Side-chain substitutions in an antibody Fv directed at a Katanobacteria ATPase

The target was an ATPase from Katanobacteria, possibly a single domain of the full protein. Its binding site was mostly helical, combining acidic side chains, a lysine and a small hydrophobic patch, with loops at one edge.

Target sequence: MQELVKLKISGMHCASCAILIKDELGEVKGASNVKVDAKSGEGSVMLDTDIANVNDLLIAVEKAGYKAVVND

Starting Fv: VH: QVQLVQSGAEVKKPGSSVKVSCKASGGNFSIRVYSWVRQAPGQGLEWMGRIIALLGTTNYAQKFQGRVTITADKSTSTAYMELSSLRSEDTAVYYCARGFLTRDGILSPLDYWGQGTLVTVSS VL: DIQMTQSPSSVSASVGDRVTITCRASQGISDYLAWYQQTPGKAPKLLIYAADRLQSGVPSRFSGSGSGTDFTLTISSLQPEDFATYYCQQYLSEPPTFGPGTKVDIK

Folding the sequences together gives this model.
Amino acid sequence: MQELVKLKISGMHCASCAILIKDELGEVKGASNVKVDAKSGEGSVMLDTDIANVNDLLIAVEKAGYKAVVND
Amino acid sequence: QVQLVQSGAEVKKPGSSVKVSCKASGGNFSIRVYSWVRQAPGQGLEWMGRIIALLGTTNYAQKFQGRVTITADKSTSTAYMELSSLRSEDTAVYYCARGFLTRDGILSPLDYWGQGTLVTVSS
Amino acid sequence: DIQMTQSPSSVSASVGDRVTITCRASQGISDYLAWYQQTPGKAPKLLIYAADRLQSGVPSRFSGSGSGTDFTLTISSLQPEDFATYYCQQYLSEPPTFGPGTKVDIK
């Protein structure tokens, strides 16, 4: 089942930060169509909930050194 | 899937050089940092240096300064390590490993490793 | 350079035992500490970063703790596949340095 997950990512203020976060999110199995905007601090991921869950996305952002919360 | 695949084992004579390749797939090569770590038989892990793939900038451990050259080819997503003036004590398994720079400029831990390349230096 | 030490250098334990490995830095490194597992003949594998964060795909029986100079890796219930050498590594400053390793033998 595909679900659009919206994220609010804190501490991001450069283009290279967004590229790293996008790459880490894209490495999550079941994640696709990853978008990360450095200026707004917003991201979105299309997630196959049969393979992964939202927490896997939060862990990926944390690994890159940032924090995220789910945004409605 | 992130994968690092290294070139095959080599047997070298003292005084020669070796160049080991590390082909990366499954991620964004340019935003990553590639380190080289060696392990002599029965010994621990020894960091040799790294390259920031995007910028081509390197830092080498002082022990290897002047003998090691680390390069990256973004078009083939491949990192290389060349070690010159080989000695018998350079016999080791050489690993490439991937990290990134944190926003504070600190080199991250190494989350993916190549399979290792045995380099044997013998007369 | 920041020097890392580990204790014990080796341990023999039974399946199901709780195993604790310690790592000490020669100066404060905050939480910039990683743990790696290396089985014989294989490349090291990242287990823990930031002293206490599990890498993706690592079983929950592994945990890390510590800050500053003293750090601990714990395996809560040792499994046969945990036979390996465990290395800590500081990454606060370059050159990142590894501990000498702790060999865990399973009987």

All structures and changes in binding described here were computed, and none was checked by experiment. Binder residues carry HC (heavy chain) or LC (light chain), and unprefixed residues belong to the target. Numbering is sequential along each chain. Each variant was built from, and compared with, the best design so far, called the incumbent.

In the starting model, HC R32 in CDR-H1 formed salt bridges with D23, E24 and E27. Nearby, HC N28 hydrogen-bonded to D23 through its backbone, and HC I31 lay against I19, L20 and D23. In CDR-H3, HC R98 paired with E27, HC D111 paired with K63, HC F100 rested on L20 and A64, and HC R103 reached Y66 and the backbone of G65. LC R53 in CDR-L2 formed a salt bridge with E62, while the framework residues HC V2 and LC Y49 leaned on E27 and K63, respectively.

1. HC G26Y, HC G27Y, HC N28K and LC R53H together were predicted to weaken binding greatly. The two glycines had only grazed the target, but HC N28 had held D23 and LC R53 had paired with E62. The variant could not be placed reliably, so crowding in CDR-H1 and the loss of charge in CDR-L2 remained only possible explanations.

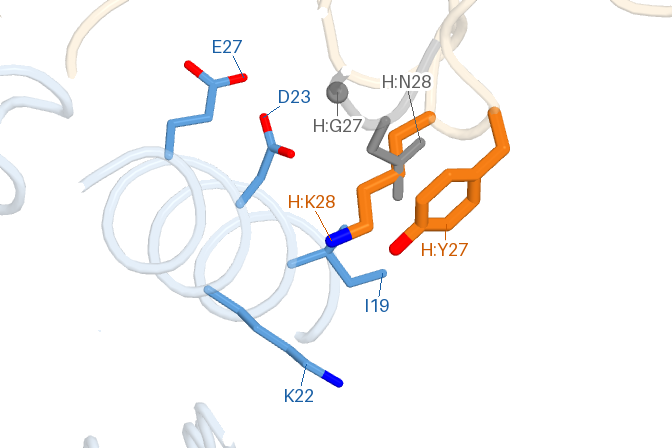
HC N28K and HC G27Y near I19, K22, D23 and E27, with old side chains in gray, new ones in orange and target residues in blue. Only one of the repeated predictions is pictured each time, with dashes for its possible hydrogen bonds; the text follows the consensus of the predictions, so the two can differ.

2. HC F100D alone was predicted to diminish binding sharply. The phenylalanine had covered L20 and A64, and no dependable model of the complex emerged without it. Aspartate probably suited this spot poorly because it put a negative charge against nonpolar side chains, close to the acidic E24.

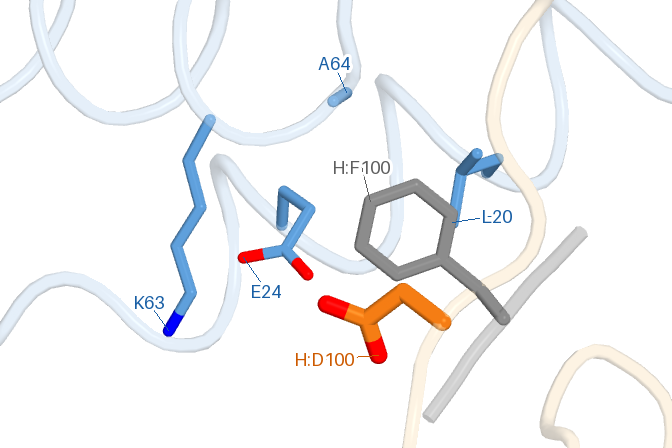
HC F100D beside L20, E24, K63 and A64.

3. With HC I52D, in CDR-H2, the modelled interaction got stronger. Neither isoleucine nor aspartate made lasting contact with the target, so the contacts did not explain the gain. The variant became the incumbent.

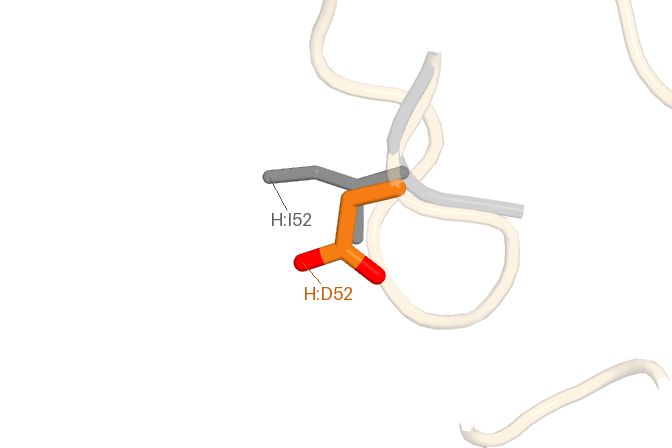
HC I52D, with no target residue near enough to be drawn.

4. HC G26F with HC R103K came out ahead in the prediction, and both were carried forward. HC position 26 had no steady contact before or after. The lysine stayed against Y66 but gave up the arginine's backbone hydrogen bond, which in the incumbent had gone to G11. That bond was evidently dispensable here, although no new contact accounted for the improvement.

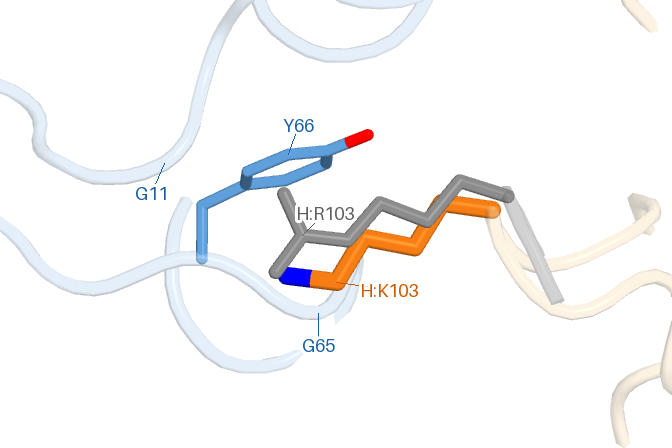
HC R103K near G11, G65 and Y66.

5. The predicted effect of HC I31T, HC L54Y, HC Y112F and LC R53K was strongly negative. The threonine gained a hydrogen bond to D23 but lost the isoleucine's contacts with S16 and L20. D23 also lost its bonds to HC N28 and HC R32. LC K53 still paired with E62, and the other two positions contributed little contact either way. One new hydrogen bond may have been poor compensation for the disturbed grip of CDR-H1.

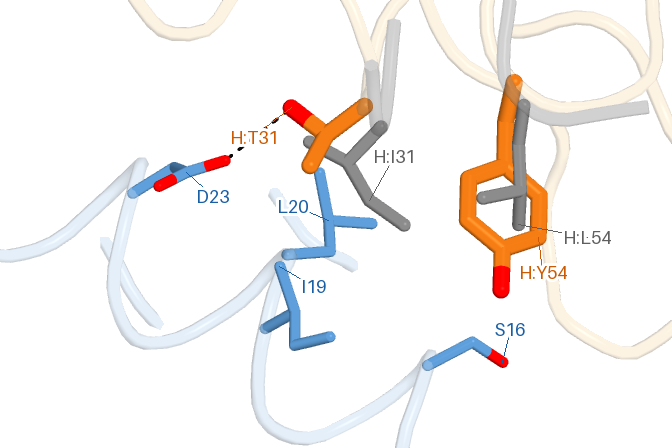
HC I31T and HC L54Y with S16, I19, L20 and D23.

6. HC L101I, HC T102G, HC K103E and LC Q55L were predicted to boost binding, and all four entered the incumbent. Where the lysine had simply lain against Y66, the glutamate hydrogen-bonded to H13 and Y66 and touched C17. A carboxylate plausibly suited these two hydrogen-bond donors. The other substituted positions made little or no contact, but new hydrogen bonds joined LC Y49 to the K63 backbone and LC S56 to D56. The gain could not be assigned to any one substitution.

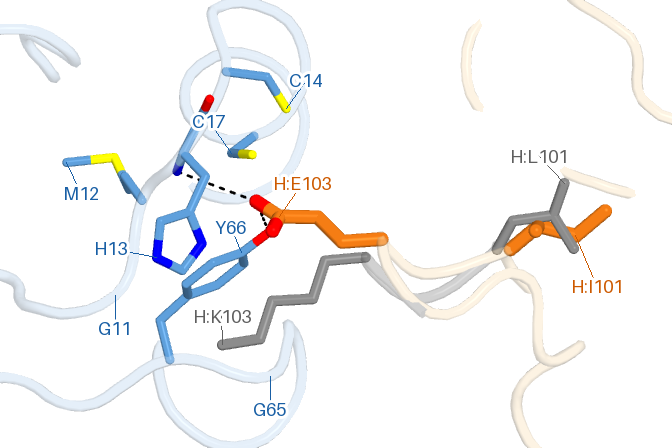
HC K103E and HC L101I near H13, C17, Y66 and neighbouring target residues.

7. HC I31N, HC R32H, HC F100W and HC E103R came out far behind in the prediction. The original residues had supplied the contacts with L20, the salt bridges to D23, E24 and E27, and the hydrogen bonds to H13 and Y66. Histidine, being mostly neutral, was an unlikely replacement for arginine at an acidic cluster, but the binding mode was too uncertain to reveal what changed.

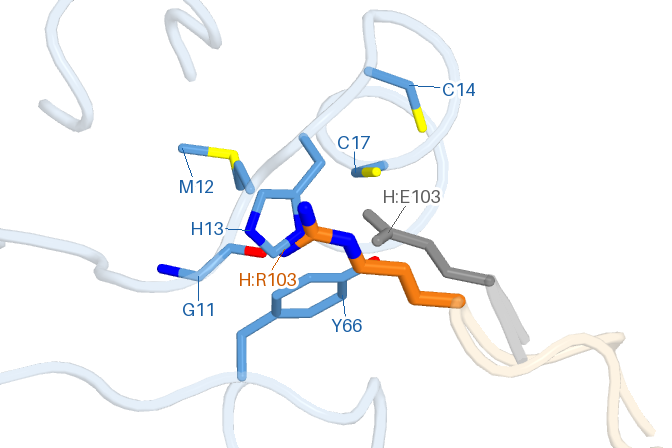
HC E103R overlaid on the incumbent's pose, near H13, C17 and Y66.

8. HC F100L with LC R53K was predicted to weaken binding substantially. The leucine still touched L20 and A64, adding E24, and the lysine kept the salt bridge to E62. Elsewhere, HC E103 lost its hydrogen bond to Y66. The largely preserved contacts did not explain so large a drop. Leucine may have covered the patch less well than an aromatic ring, or lysine may have been an imperfect substitute for arginine.

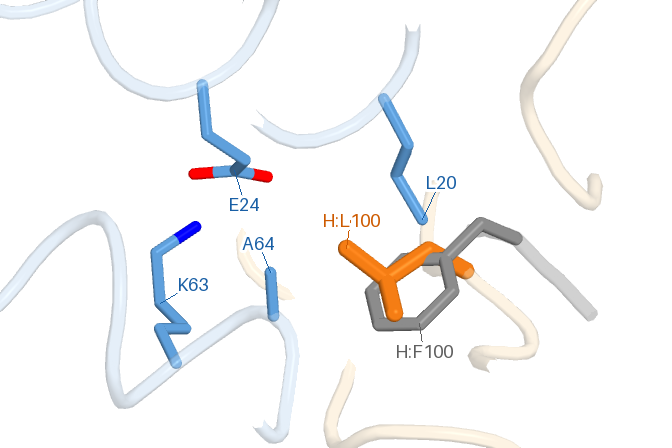
HC F100L beside L20, E24, K63 and A64.

9. With HC D111A and LC S56T, the modelled interaction became much weaker. The aspartate had paired with K63, despite lying near the like charges of E24 and E27, and the serine had hydrogen-bonded to D56. No trustworthy complex was obtained. Threonine retains a hydroxyl whereas alanine cannot form a salt bridge, making HC D111A the likelier, though unproven, cause.

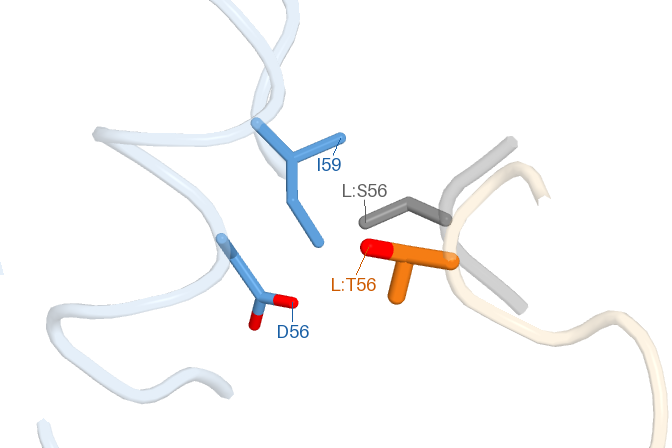
LC S56T overlaid on the incumbent's pose, near D56 and I59.

10. HC G27R, HC I31L, HC D111M and HC Y112L had a large negative predicted effect. HC G27 and HC Y112 had only brushed the target, while HC I31 had lain against I19, L20 and D23. The new contacts could not be established. Methionine, like alanine, removed the charge facing K63, which may have contributed.

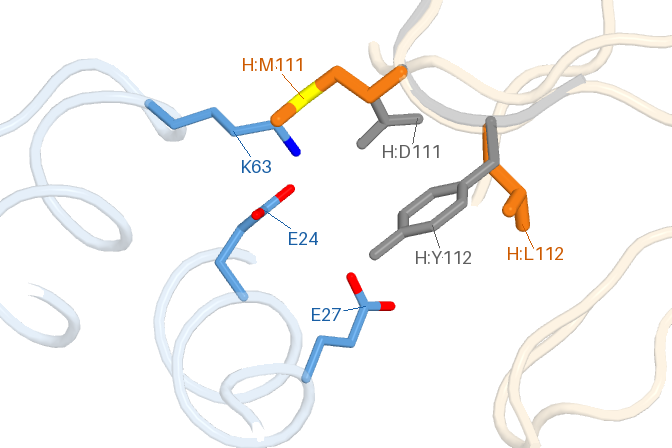
HC D111M and HC Y112L overlaid on the incumbent's pose, near E24, E27 and K63.

11. HC R98Q, HC E103D, LC L54E and LC S56R were predicted to diminish binding severely. Glutamine removed the charge that had paired with E27, and aspartate shortened the side chain that had reached H13 and Y66. In CDR-L2, the substitutions replaced a slight contact with I59 and the hydroxyl bonded to D56. The Fv had no well-defined placement, leaving these possible causes unresolved.

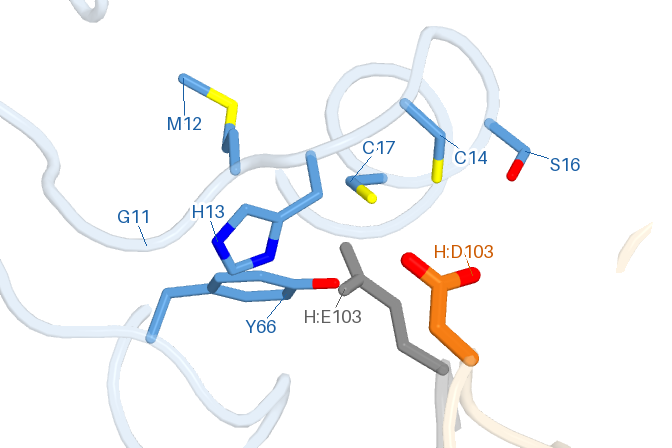
HC E103D overlaid on the incumbent's pose, near H13, C17 and Y66.

12. LC R53N with LC S56R fell far behind in the prediction. The short, neutral asparagine no longer engaged E62. The new arginine lay against D56 but formed neither the serine's hydrogen bond nor a salt bridge. Losing both polar links probably loosened CDR-L2, and placing opposite charges close together did not ensure that they paired.

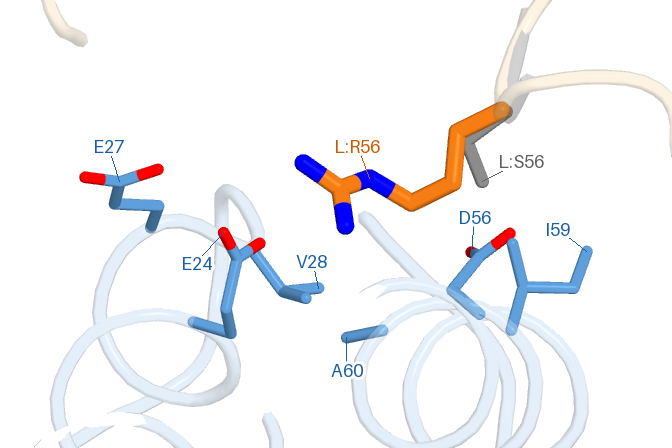
LC S56R near D56, I59 and neighbouring target residues.

13. LC L54W left predicted binding essentially unchanged. Tryptophan, like leucine, only skimmed I59, so its extra bulk apparently found little to bind or obstruct. The incumbent was retained.

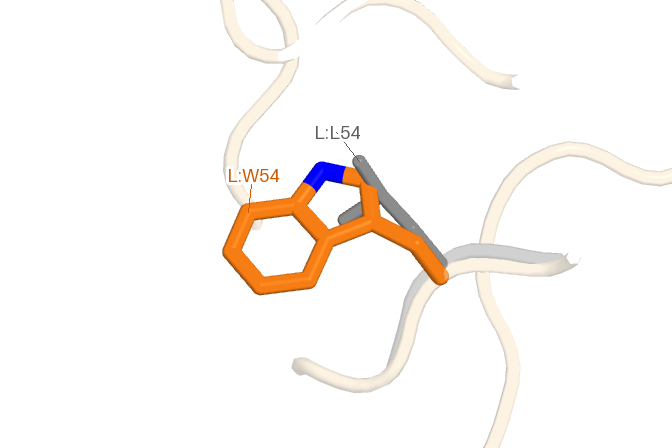
LC L54W, with no target residue near enough to be drawn.

14. For HC Y34F, HC A53P, HC L55Q and LC Y91I, the modelled interaction got far weaker. None of these positions had steady target contact before or after. However, HC E103 lost its hydrogen bond to H13, and HC N28 exchanged its backbone bond to D23 for a side-chain one. The substitutions may have acted indirectly, by altering the support of the binding loops.

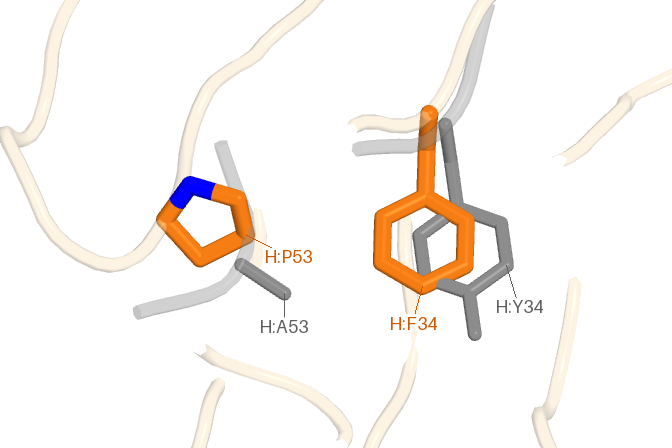
HC Y34F and HC A53P, with no target residue near enough to be drawn.

15. HC G27S, HC I31H, HC R32L and HC E103D were predicted to weaken binding markedly. Leucine could not reproduce the arginine's salt bridges to D23, E24 and E27. The isoleucine on I19 and L20 and the glutamate at H13 and Y66 were replaced as well. With the geometry of the complex uncertain, the lost charge was a plausible cause only.

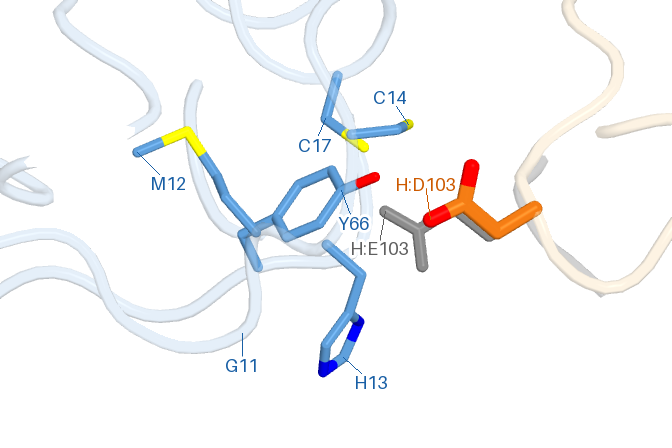
HC E103D overlaid on the incumbent's pose, with G11 to C14, C17 and Y66.

16. The predicted effect of HC R98K, HC E103Y, HC D111P and LC R53Y was heavily negative. These residues had bonded to E27, to H13 and Y66, to K63 and to E62, respectively. Only the lysine conserved its charge, and proline may also have distorted the base of CDR-H3. No reliable arrangement was found in which to examine the replacements.

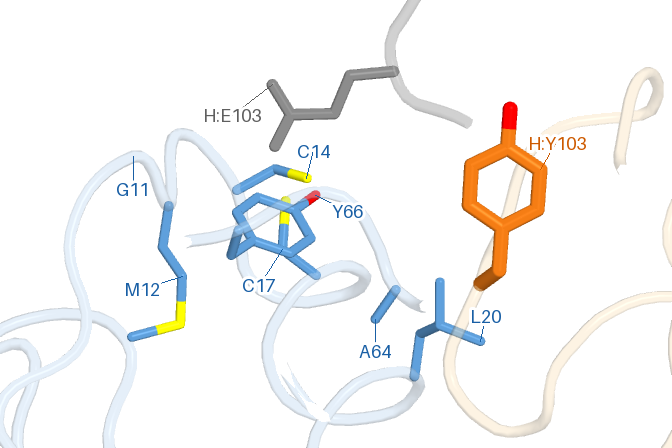
HC E103Y overlaid on the incumbent's pose, near C17, L20, A64 and Y66.

17. HC E103R with LC L55F came out well behind in the prediction. The arginine stayed against Y66 and bonded to the backbones of G11 and G65, but the glutamate's hydrogen bonds to H13 and Y66 and its contact with C17 disappeared. The phenylalanine pressed on K63, which leucine had hardly reached, while LC Y49 and LC S56 lost their hydrogen bonds. Either a poorer match at HC position 103 or a displaced CDR-L2 could have been responsible.

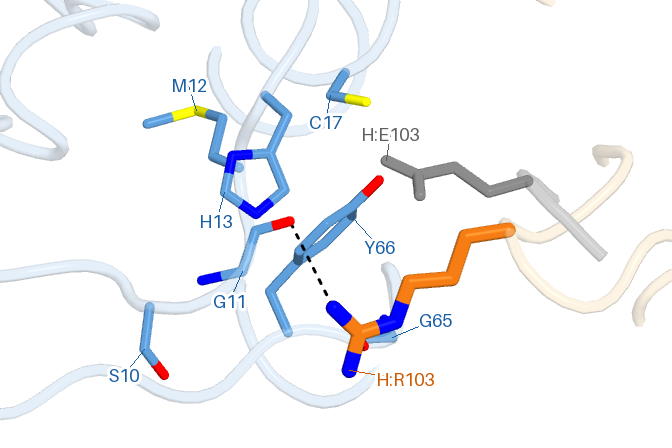
HC E103R near G11, H13, C17, G65 and Y66.

18. HC R32P, HC R98I, HC E103I and LC L55V were predicted to diminish binding drastically. The first three put nonpolar residues in place of both arginines facing the acidic cluster and the glutamate facing H13 and Y66, while the fourth altered a marginal contact with K63. The complex could not be modelled with confidence, consistent with the removal of so many polar anchors.

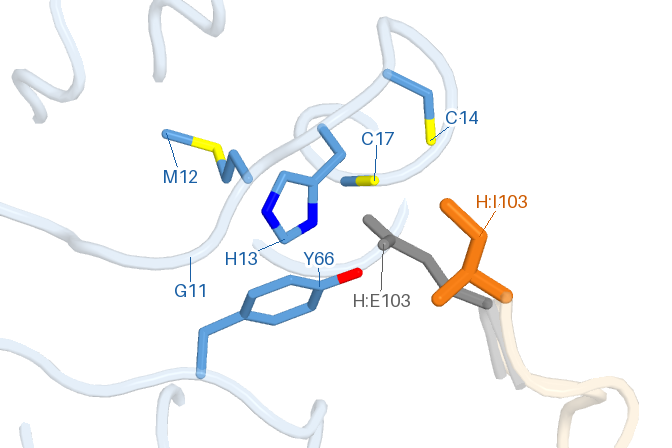
HC E103I overlaid on the incumbent's pose, near H13, C17 and Y66.

The best design overall was variant 6. It differed from the start by HC G26F, HC I52D, HC L101I, HC T102G, HC R103E and LC Q55L. Its interface was modelled with confidence, and its predicted binding was much stronger than that of the starting Fv.

Final Fv: VH: QVQLVQSGAEVKKPGSSVKVSCKASFGNFSIRVYSWVRQAPGQGLEWMGRIDALLGTTNYAQKFQGRVTITADKSTSTAYMELSSLRSEDTAVYYCARGFIGEDGILSPLDYWGQGTLVTVSS VL: DIQMTQSPSSVSASVGDRVTITCRASQGISDYLAWYQQTPGKAPKLLIYAADRLLSGVPSRFSGSGSGTDFTLTISSLQPEDFATYYCQQYLSEPPTFGPGTKVDIK

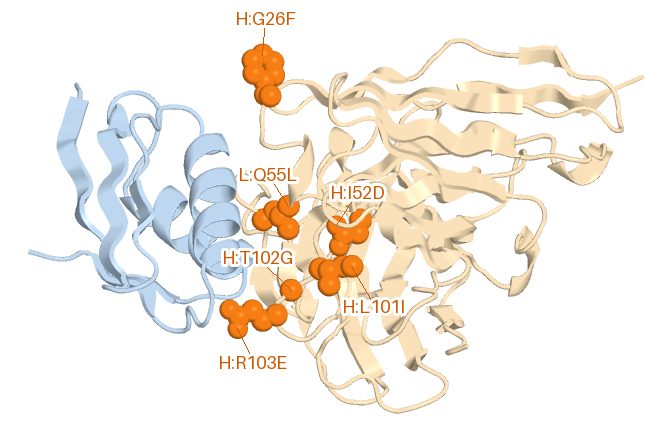
The final complex, with the target in pale blue, the binder in pale orange and side chains that differ from the start as orange spheres.

The predictions favored a binder with a hydrophobic centre surrounded by matched charges. At the centre, HC F100 covered L20 and A64, and HC I31 covered I19 and L20. Arginines at HC positions 32 and 98 met the acidic D23, E24 and E27, and another at LC position 53 met E62. K63 was paired with an aspartate at HC position 111. At the edges, the favored design offered a glutamate at HC position 103 to H13 and Y66, hydroxyls from LC Y49 and LC S56 to the K63 backbone and D56, and the HC N28 backbone to D23.

The clearest thing to avoid was an acid in place of HC F100, the only anchor substituted on its own. Evidence from combined substitutions also argued against neutralizing the salt-bridging residues, making HC position 31 polar, or shortening or reversing the charge of HC E103. Even variants with conservative exchanges, such as arginine to lysine at LC position 53, fared poorly in the predictions. Positions without direct contact accompanied both predicted gains and losses, so they could not be assumed to be neutral.